Side-chain changes in a minibinder against a DUF1579 domain-containing protein

The target was a DUF1579 domain-containing protein from Alphaproteobacteria.

Target sequence: MFHKISFALAMGLCALPVSANSAEETPTAATPAQQFSAITSLVGKWDVEGNDVLKIHFEATAGGSVIVEKWMAGDRMHSLTIYHMDGDRLLATHYCPQGNQPRLAAGLSLDGGIRLTFQDATDLDSKESYQHDLHLSVKEDGSLIRSETYWGPEGAGDESSLMLTRAAG

Starting minibinder sequence: LEGLTLDQLEIRLFFAWYRAMDNGRDNLPKEVKEKYVFFKNKGGMDHTPEEVEELREVIRELEK

The two are predicted to dock like this:
Amino acid sequence: MFHKISFALAMGLCALPVSANSAEETPTAATPAQQFSAITSLVGKWDVEGNDVLKIHFEATAGGSVIVEKWMAGDRMHSLTIYHMDGDRLLATHYCPQGNQPRLAAGLSLDGGIRLTFQDATDLDSKESYQHDLHLSVKEDGSLIRSETYWGPEGAGDESSLMLTRAAG
Amino acid sequence: LEGLTLDQLEIRLFFAWYRAMDNGRDNLPKEVKEKYVFFKNKGGMDHTPEEVEELREVIRELEK
């Protein structure tokens, strides 16, 4: 009776939120829609650390349903990535000088970051590499780390990263 | 070029190529064009130190 009363009271309070900090205990998972909302927050112009020529612009279009990431040098565009929802999925299609178009998708992100992985591609030649993984992480100071992997006939390449800061002008 | 990461070199390769084409440099050596295509096709992949030096040479030739 005495122990069971204490146990029963604890069980009666199980409707209180367990500090669901036990969900990978620490980070809150992000749905594809939450990841797209985070990408929308990147709209603006970004400087690339270590590269005085390249600027990266995130732009909204199609009534905010599409975000375009443009890699720019002056008036010339190097490449672009187009982000949008498809139902409950977040898709990104990459357009690059290699001439193939990998399409990446996001599922549930267990660490809450923006994480997309390869689904398919158009115009992929067997000797070409292609973008396979993309991770976007906004740091506390407002900088953006853009990390990606490419795969090719030799297997997966190493992850590479760019540090971006919002452009002052 | 020696201070640049592979990612930075690959971005620079693209701009070097397009700038050369905008400046009407259609008479590039066949070897330079072939190496450009090789590195373009292998974007984002690892390269041996010898290949990275070849990448730097292609960039230098395009930027002349």

All structures and outcomes described here were computed, not measured by experiment.

In the first trial, K42Y was predicted to lose heavily on binding against the starting design. K42, in the binder's second helix, had formed a salt bridge with target E154, which a neutral tyrosine could not replace. The variant could not be placed reliably on the target, so this explanation remained an inference.

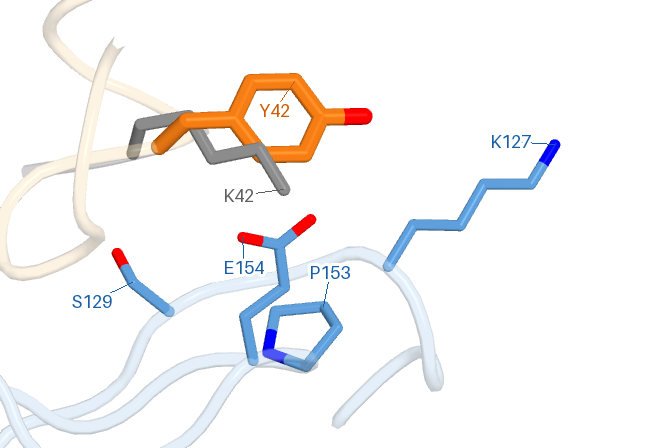
K42Y near target S129 and E154, with the old side chain in gray, the new one in orange and target residues in blue. Here and below, any dashes link polar atoms that lie close in one sampled model; the description keeps to bonds found in a majority of the models.

Introducing G44W+D46Y into the loop after that helix lowered the predicted affinity. Binder G44 had only grazed target Y150, G157 and D158, while binder D46 lay near the like charge of D158. No dependable pose emerged. Two large rings may have crowded the loop, outweighing any relief from repulsion.

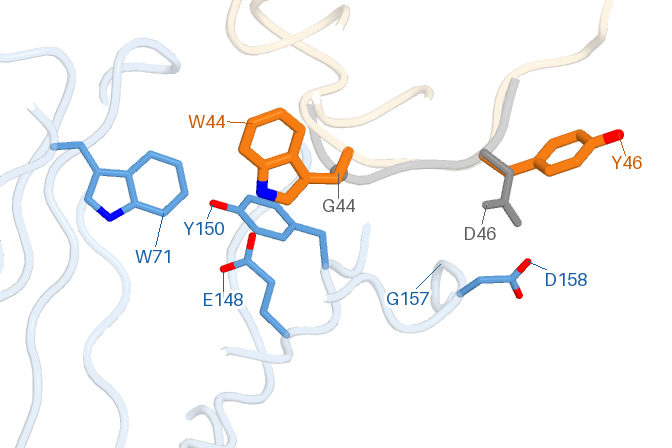
G44W+D46Y laid onto the earlier pose, near target Y150, G157 and D158.

With F14Y+D22L, modelled binding fell sharply. In the binder's first helix, F14 had rested against target H78 and P97, and D22 had paired with target R76. The changes added a hydroxyl to a packed ring and removed a salt bridge. Either could have been costly, and the variant's placement was too uncertain to say more.

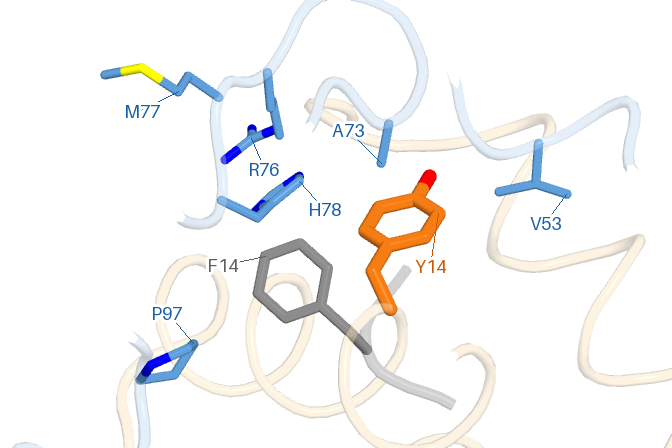
F14Y among target R76, H78 and P97.

Compared with the starting design, D7T+K42D was expected to bind less well. Binder D7, in the first helix, had hydrogen-bonded to target S160. The complex was not modelled with confidence, but reversing the charge at binder position 42 would be expected to turn attraction to target E154 into repulsion. The share of each change was unknown.

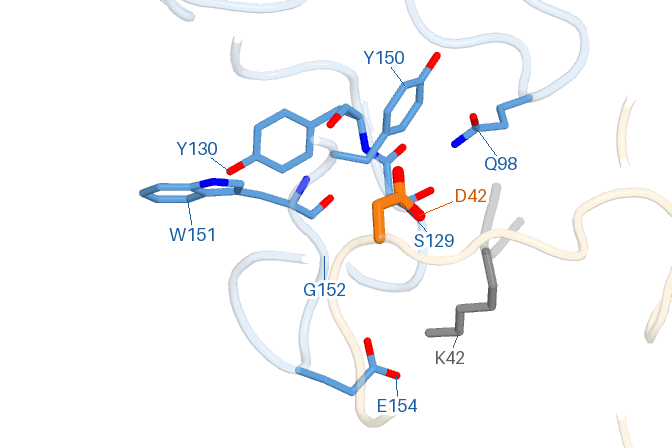
K42D laid onto the earlier pose, near target S129, W151 and E154.

Introducing D22A+D46N greatly reduced the predicted affinity and left no trustworthy pose. Alanine could not keep the salt bridge to target R76, while asparagine removed a negative charge beside target D158. The lost bridge was chemically the likelier cause, although this trial did not separate the two.

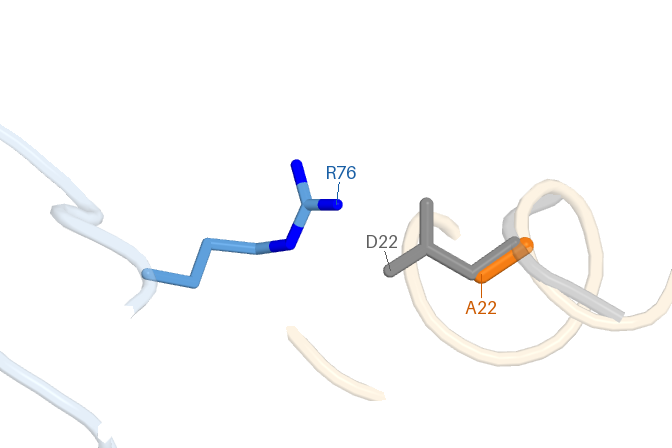
D22A laid onto the earlier pose, beside target R76.

Computed binding went down with Y18D+M45V. Binder Y18, in the first helix, had lain against target R76, and M45, in the binder's loop, had spread across target S129, Y150, W151 and G152. Both replacements were shorter and may have given up that packing, though their contacts could not be established.

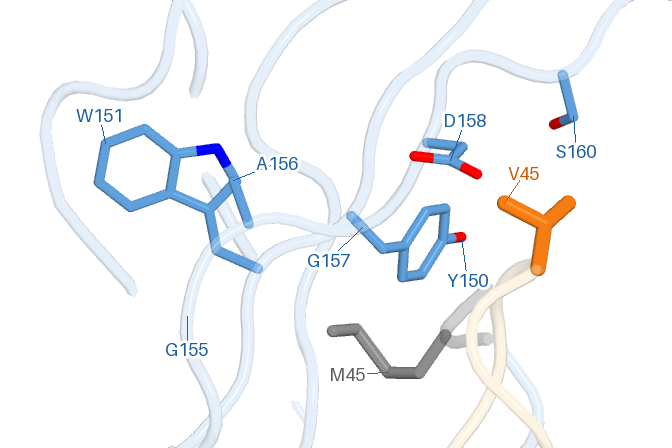
M45V laid onto the earlier pose, near target Y150, W151 and G157.

Against the starting design, I11N lost on predicted binding. From the first helix, binder I11 had nestled against L54 and W71 on the target's strands. The variant had no well-defined placement, but a polar amide was plausibly a poor partner for these hydrophobic side chains.

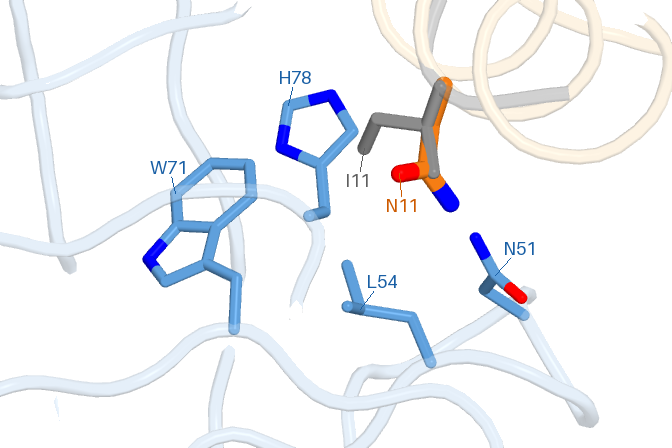
I11N laid onto the earlier pose, near target L54, W71 and H78.

Introducing G43Y raised the predicted affinity substantially. This glycine in the binder's loop had offered only a backbone hydrogen bond to target S129. Tyrosine kept that bond and packed against target Q98 and Y150, apparently filling space that glycine had left empty. Hydrogen bonds also appeared from the backbone of binder K40 to target Q98, and from binder D46 to the backbone of target D158. This variant became the working design.

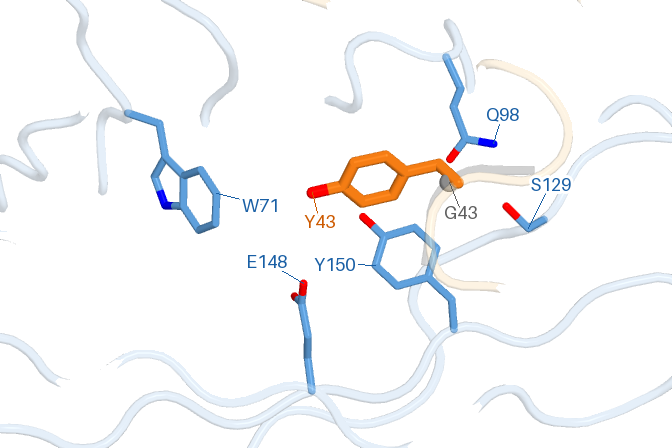
G43Y among target Q98, S129 and Y150.

With D22I, modelled binding dropped steeply, and no reliable complex was obtained. Isoleucine had no charge with which to pair with target R76. Because this change was made alone, it supported the inference that losing the salt bridge had also hurt the earlier leucine and alanine variants.

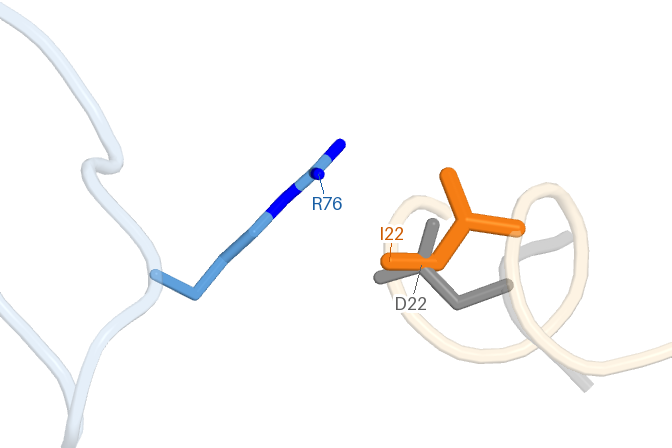
D22I laid onto the earlier pose, beside target R76.

Against the working design, K40N was predicted to lose on binding. Binder K40, in the second helix, had contacted target Q98 through packing and a backbone hydrogen bond. Asparagine kept both and added packing and a hydrogen bond with target P97, so the local contacts did not explain the decline. Farther away, binder D46 lost its bond to the backbone of target D158, which may have contributed.

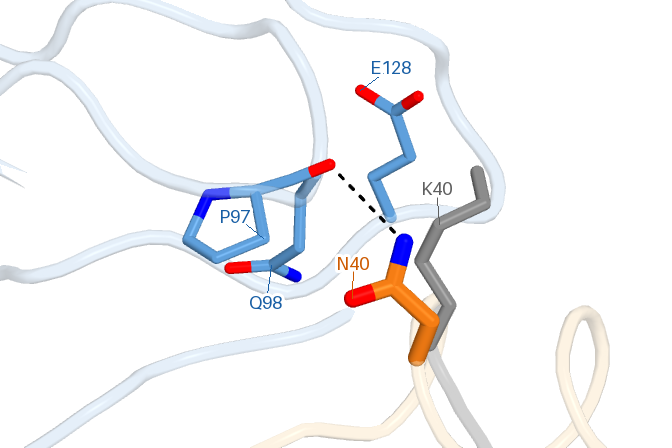
K40N near target P97, Q98 and E128.

Introducing D7L increased the predicted affinity, and the change was carried forward. The binder traded a hydrogen bond to target S160 for packing against target W71 and L162, a nonpolar patch that probably suited leucine better than a carboxylate. Its neighbors also shifted: binder Q8 moved its hydrogen bond from target G50 to N51, and binder I11 exchanged target W71 for H78.

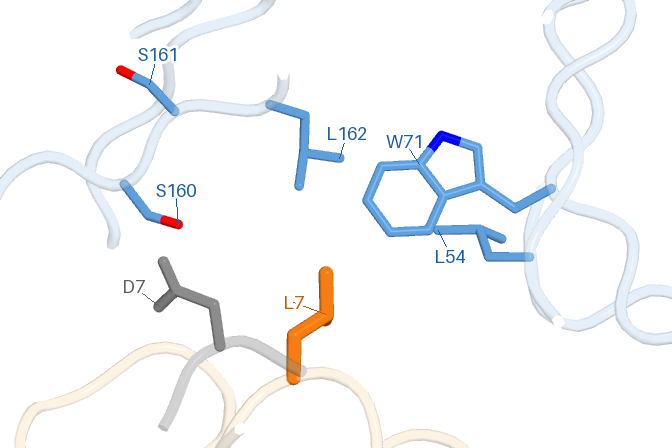
D7L among target W71, S160 and L162.

Computed binding went down with D46H. Despite their like charges, binder D46 had packed against target D158 and hydrogen-bonded to its backbone, whereas histidine hardly reached it. Binder L7 also lost contact with target W71. Removing the repulsion apparently did not repay these losses.

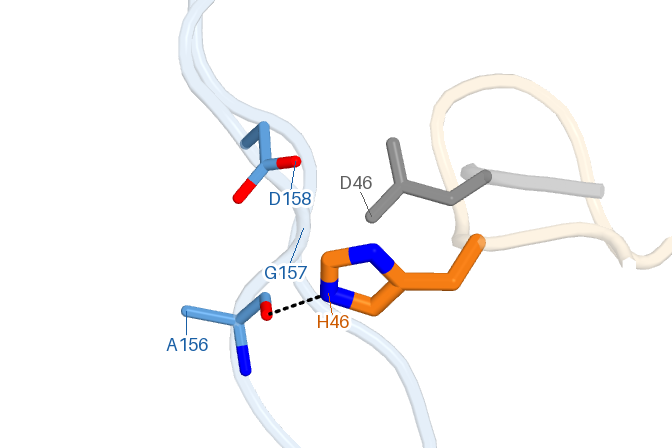
D46H near target A156, G157 and D158.

Against the working design, F15Q+Y18I won on predicted binding, and both changes were kept. In the first helix, binder F15 had by then been lying against target A73, R76, M77 and H78, and glutamine replaced this packing with a hydrogen bond to the backbone of A73. Binder Y18 had bonded to the backbone of target P97, while isoleucine merely brushed target R76. Removing two large rings may have let the binder settle more closely, since its F14 and Y43 gained packing against target H78 and its K42 regained the bridge to target E154.

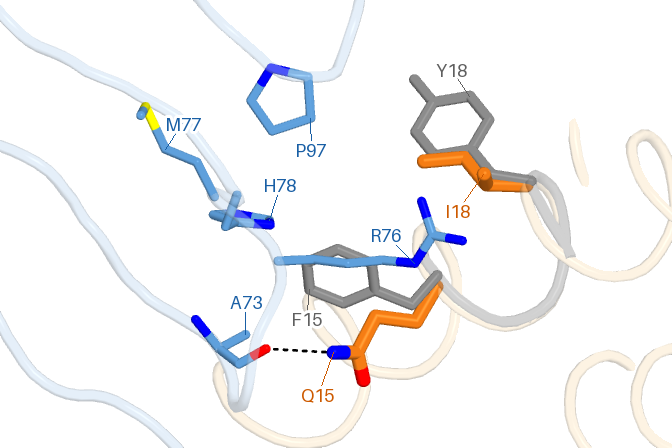
F15Q+Y18I near target A73, R76, H78 and P97.

Introducing the reversal Q15F greatly lowered the predicted affinity. Phenylalanine contacted target L54, M72, A73 and H78 but could not hydrogen-bond to the backbone of A73, and binder L7, Q8 and I11 all lost some packing. This trial isolated the value of glutamine, at least alongside binder I18, and suggested that the ring displaced the helix from a better fit.

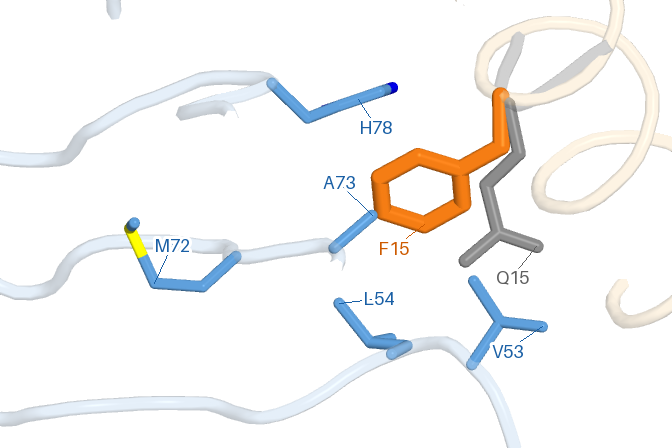
Q15F near target L54, M72, A73 and H78, with the old binder laid onto the new pose.

With G44F, modelled binding declined. Glycine had scarcely met target Y150, whereas phenylalanine packed against both Y150 and W71. Although binder F14 and Q15 also gained contacts, binder L7, Q8 and I11 lost theirs with target W71, N51 and L54, respectively. The ring may have competed with the first helix for space, or the loop may have needed glycine's flexibility. Either reading also fitted the earlier tryptophan variant.

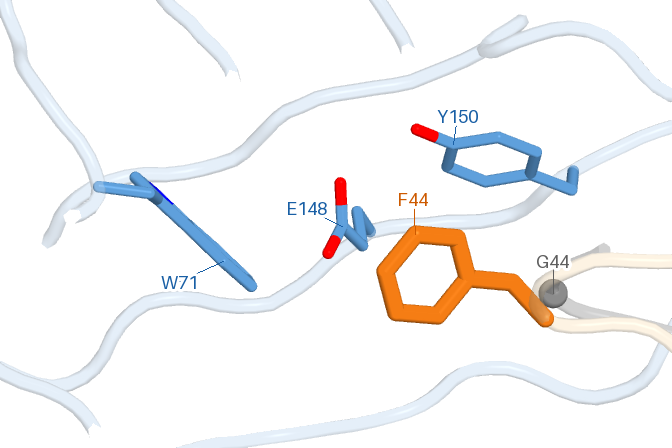
G44F among target W71, E148 and Y150.

Compared with the working design, Y43E was predicted to bind more weakly. Binder Y43 had hydrogen-bonded to target H78 and sat among target H78, C96, P97, Q98 and Y150. Glutamate preserved the bonds to target H78 and S129 and added a backbone bond to Q98, but packed only against P97. The broad aromatic surface therefore seemed to be tyrosine's main contribution.

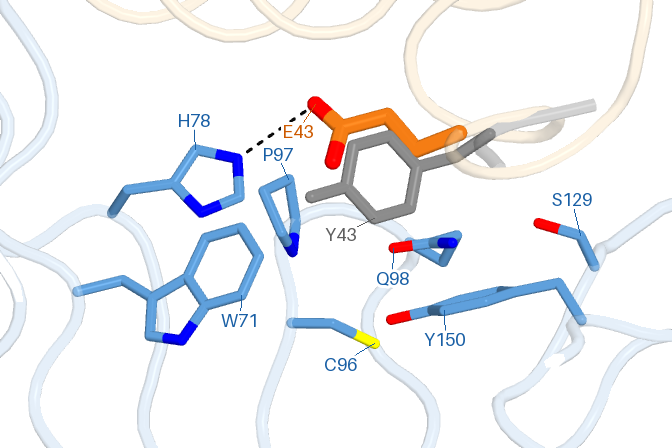
Y43E among target H78, C96, P97, Q98 and Y150.

Introducing D46N left the predicted affinity about the same, and the working design retained aspartate. Asparagine kept the packing against target D158 and the bond to its backbone, and replaced the charge repulsion with a further hydrogen bond. Together with the histidine result, this suggested that fit mattered more here than charge. It also pointed to D22A as the costly part of D22A+D46N.

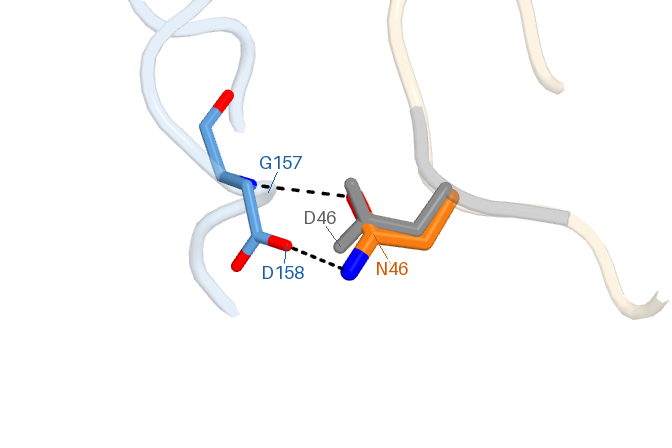
D46N beside target G157 and D158.

Computed binding fell markedly with L7K+I18M. Lysine gave up leucine's packing against target W71 and L162 for a salt bridge with target E148 and contact with S160, while methionine lay more fully against target R76 than isoleucine had. Binder Q15 and Y43 lost their hydrogen bonds to target A73 and H78, respectively. The new contacts may have pulled the interface out of alignment, but neither change could be blamed alone.

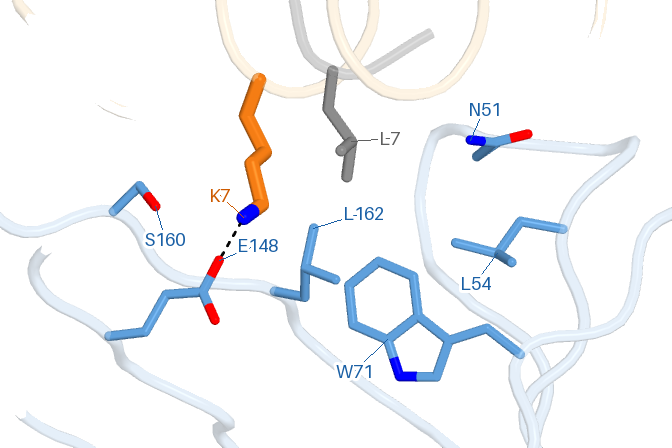
L7K among target W71, E148, S160 and L162.

The best design overall carried D7L+F15Q+Y18I+G43Y. It was predicted to bind far better than the starting design, with a confidently modelled interface.

Final minibinder sequence: LEGLTLLQLEIRLFQAWIRAMDNGRDNLPKEVKEKYVFFKNKYGMDHTPEEVEELREVIRELEK

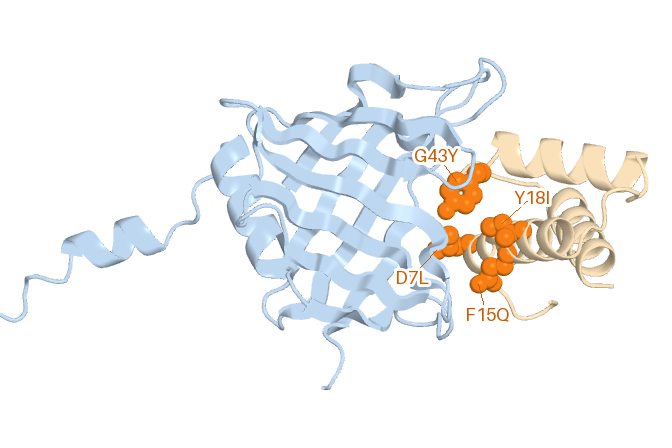
The final complex, with the target in pale blue, the binder in pale orange and the side chains that differ from the start as orange spheres.

Along the binder's first helix, the predictions favored hydrophobic side chains at position 7, against target W71 and L162, and at position 11, against target L54 and H78. They also favored glutamine at 15, bonded to the backbone of target A73, and aspartate at 22, paired with target R76. In the binder's loop, they favored tyrosine at 43, among target H78, P97, Q98 and Y150, followed by glycine at 44 and either aspartate or asparagine at 46, beside target D158. Lysine was preferred to asparagine at binder position 40, where it ultimately formed a salt bridge with target E128. Binder F14, K42 and M45 also carried the interface, through aromatic packing, a salt bridge to target E154 and flexible nonpolar contact, respectively, although only K42 was changed alone. Binder Q8 and N41 made contacts but were never varied.

The predictions disfavored removing the charges at binder positions 22 and 42, placing polar residues at 7 or 11, putting aromatic bulk at 15 or 44, and giving up the ring at 43. An added local contact tended not to help when it came at the expense of packing or hydrogen bonds elsewhere in the interface.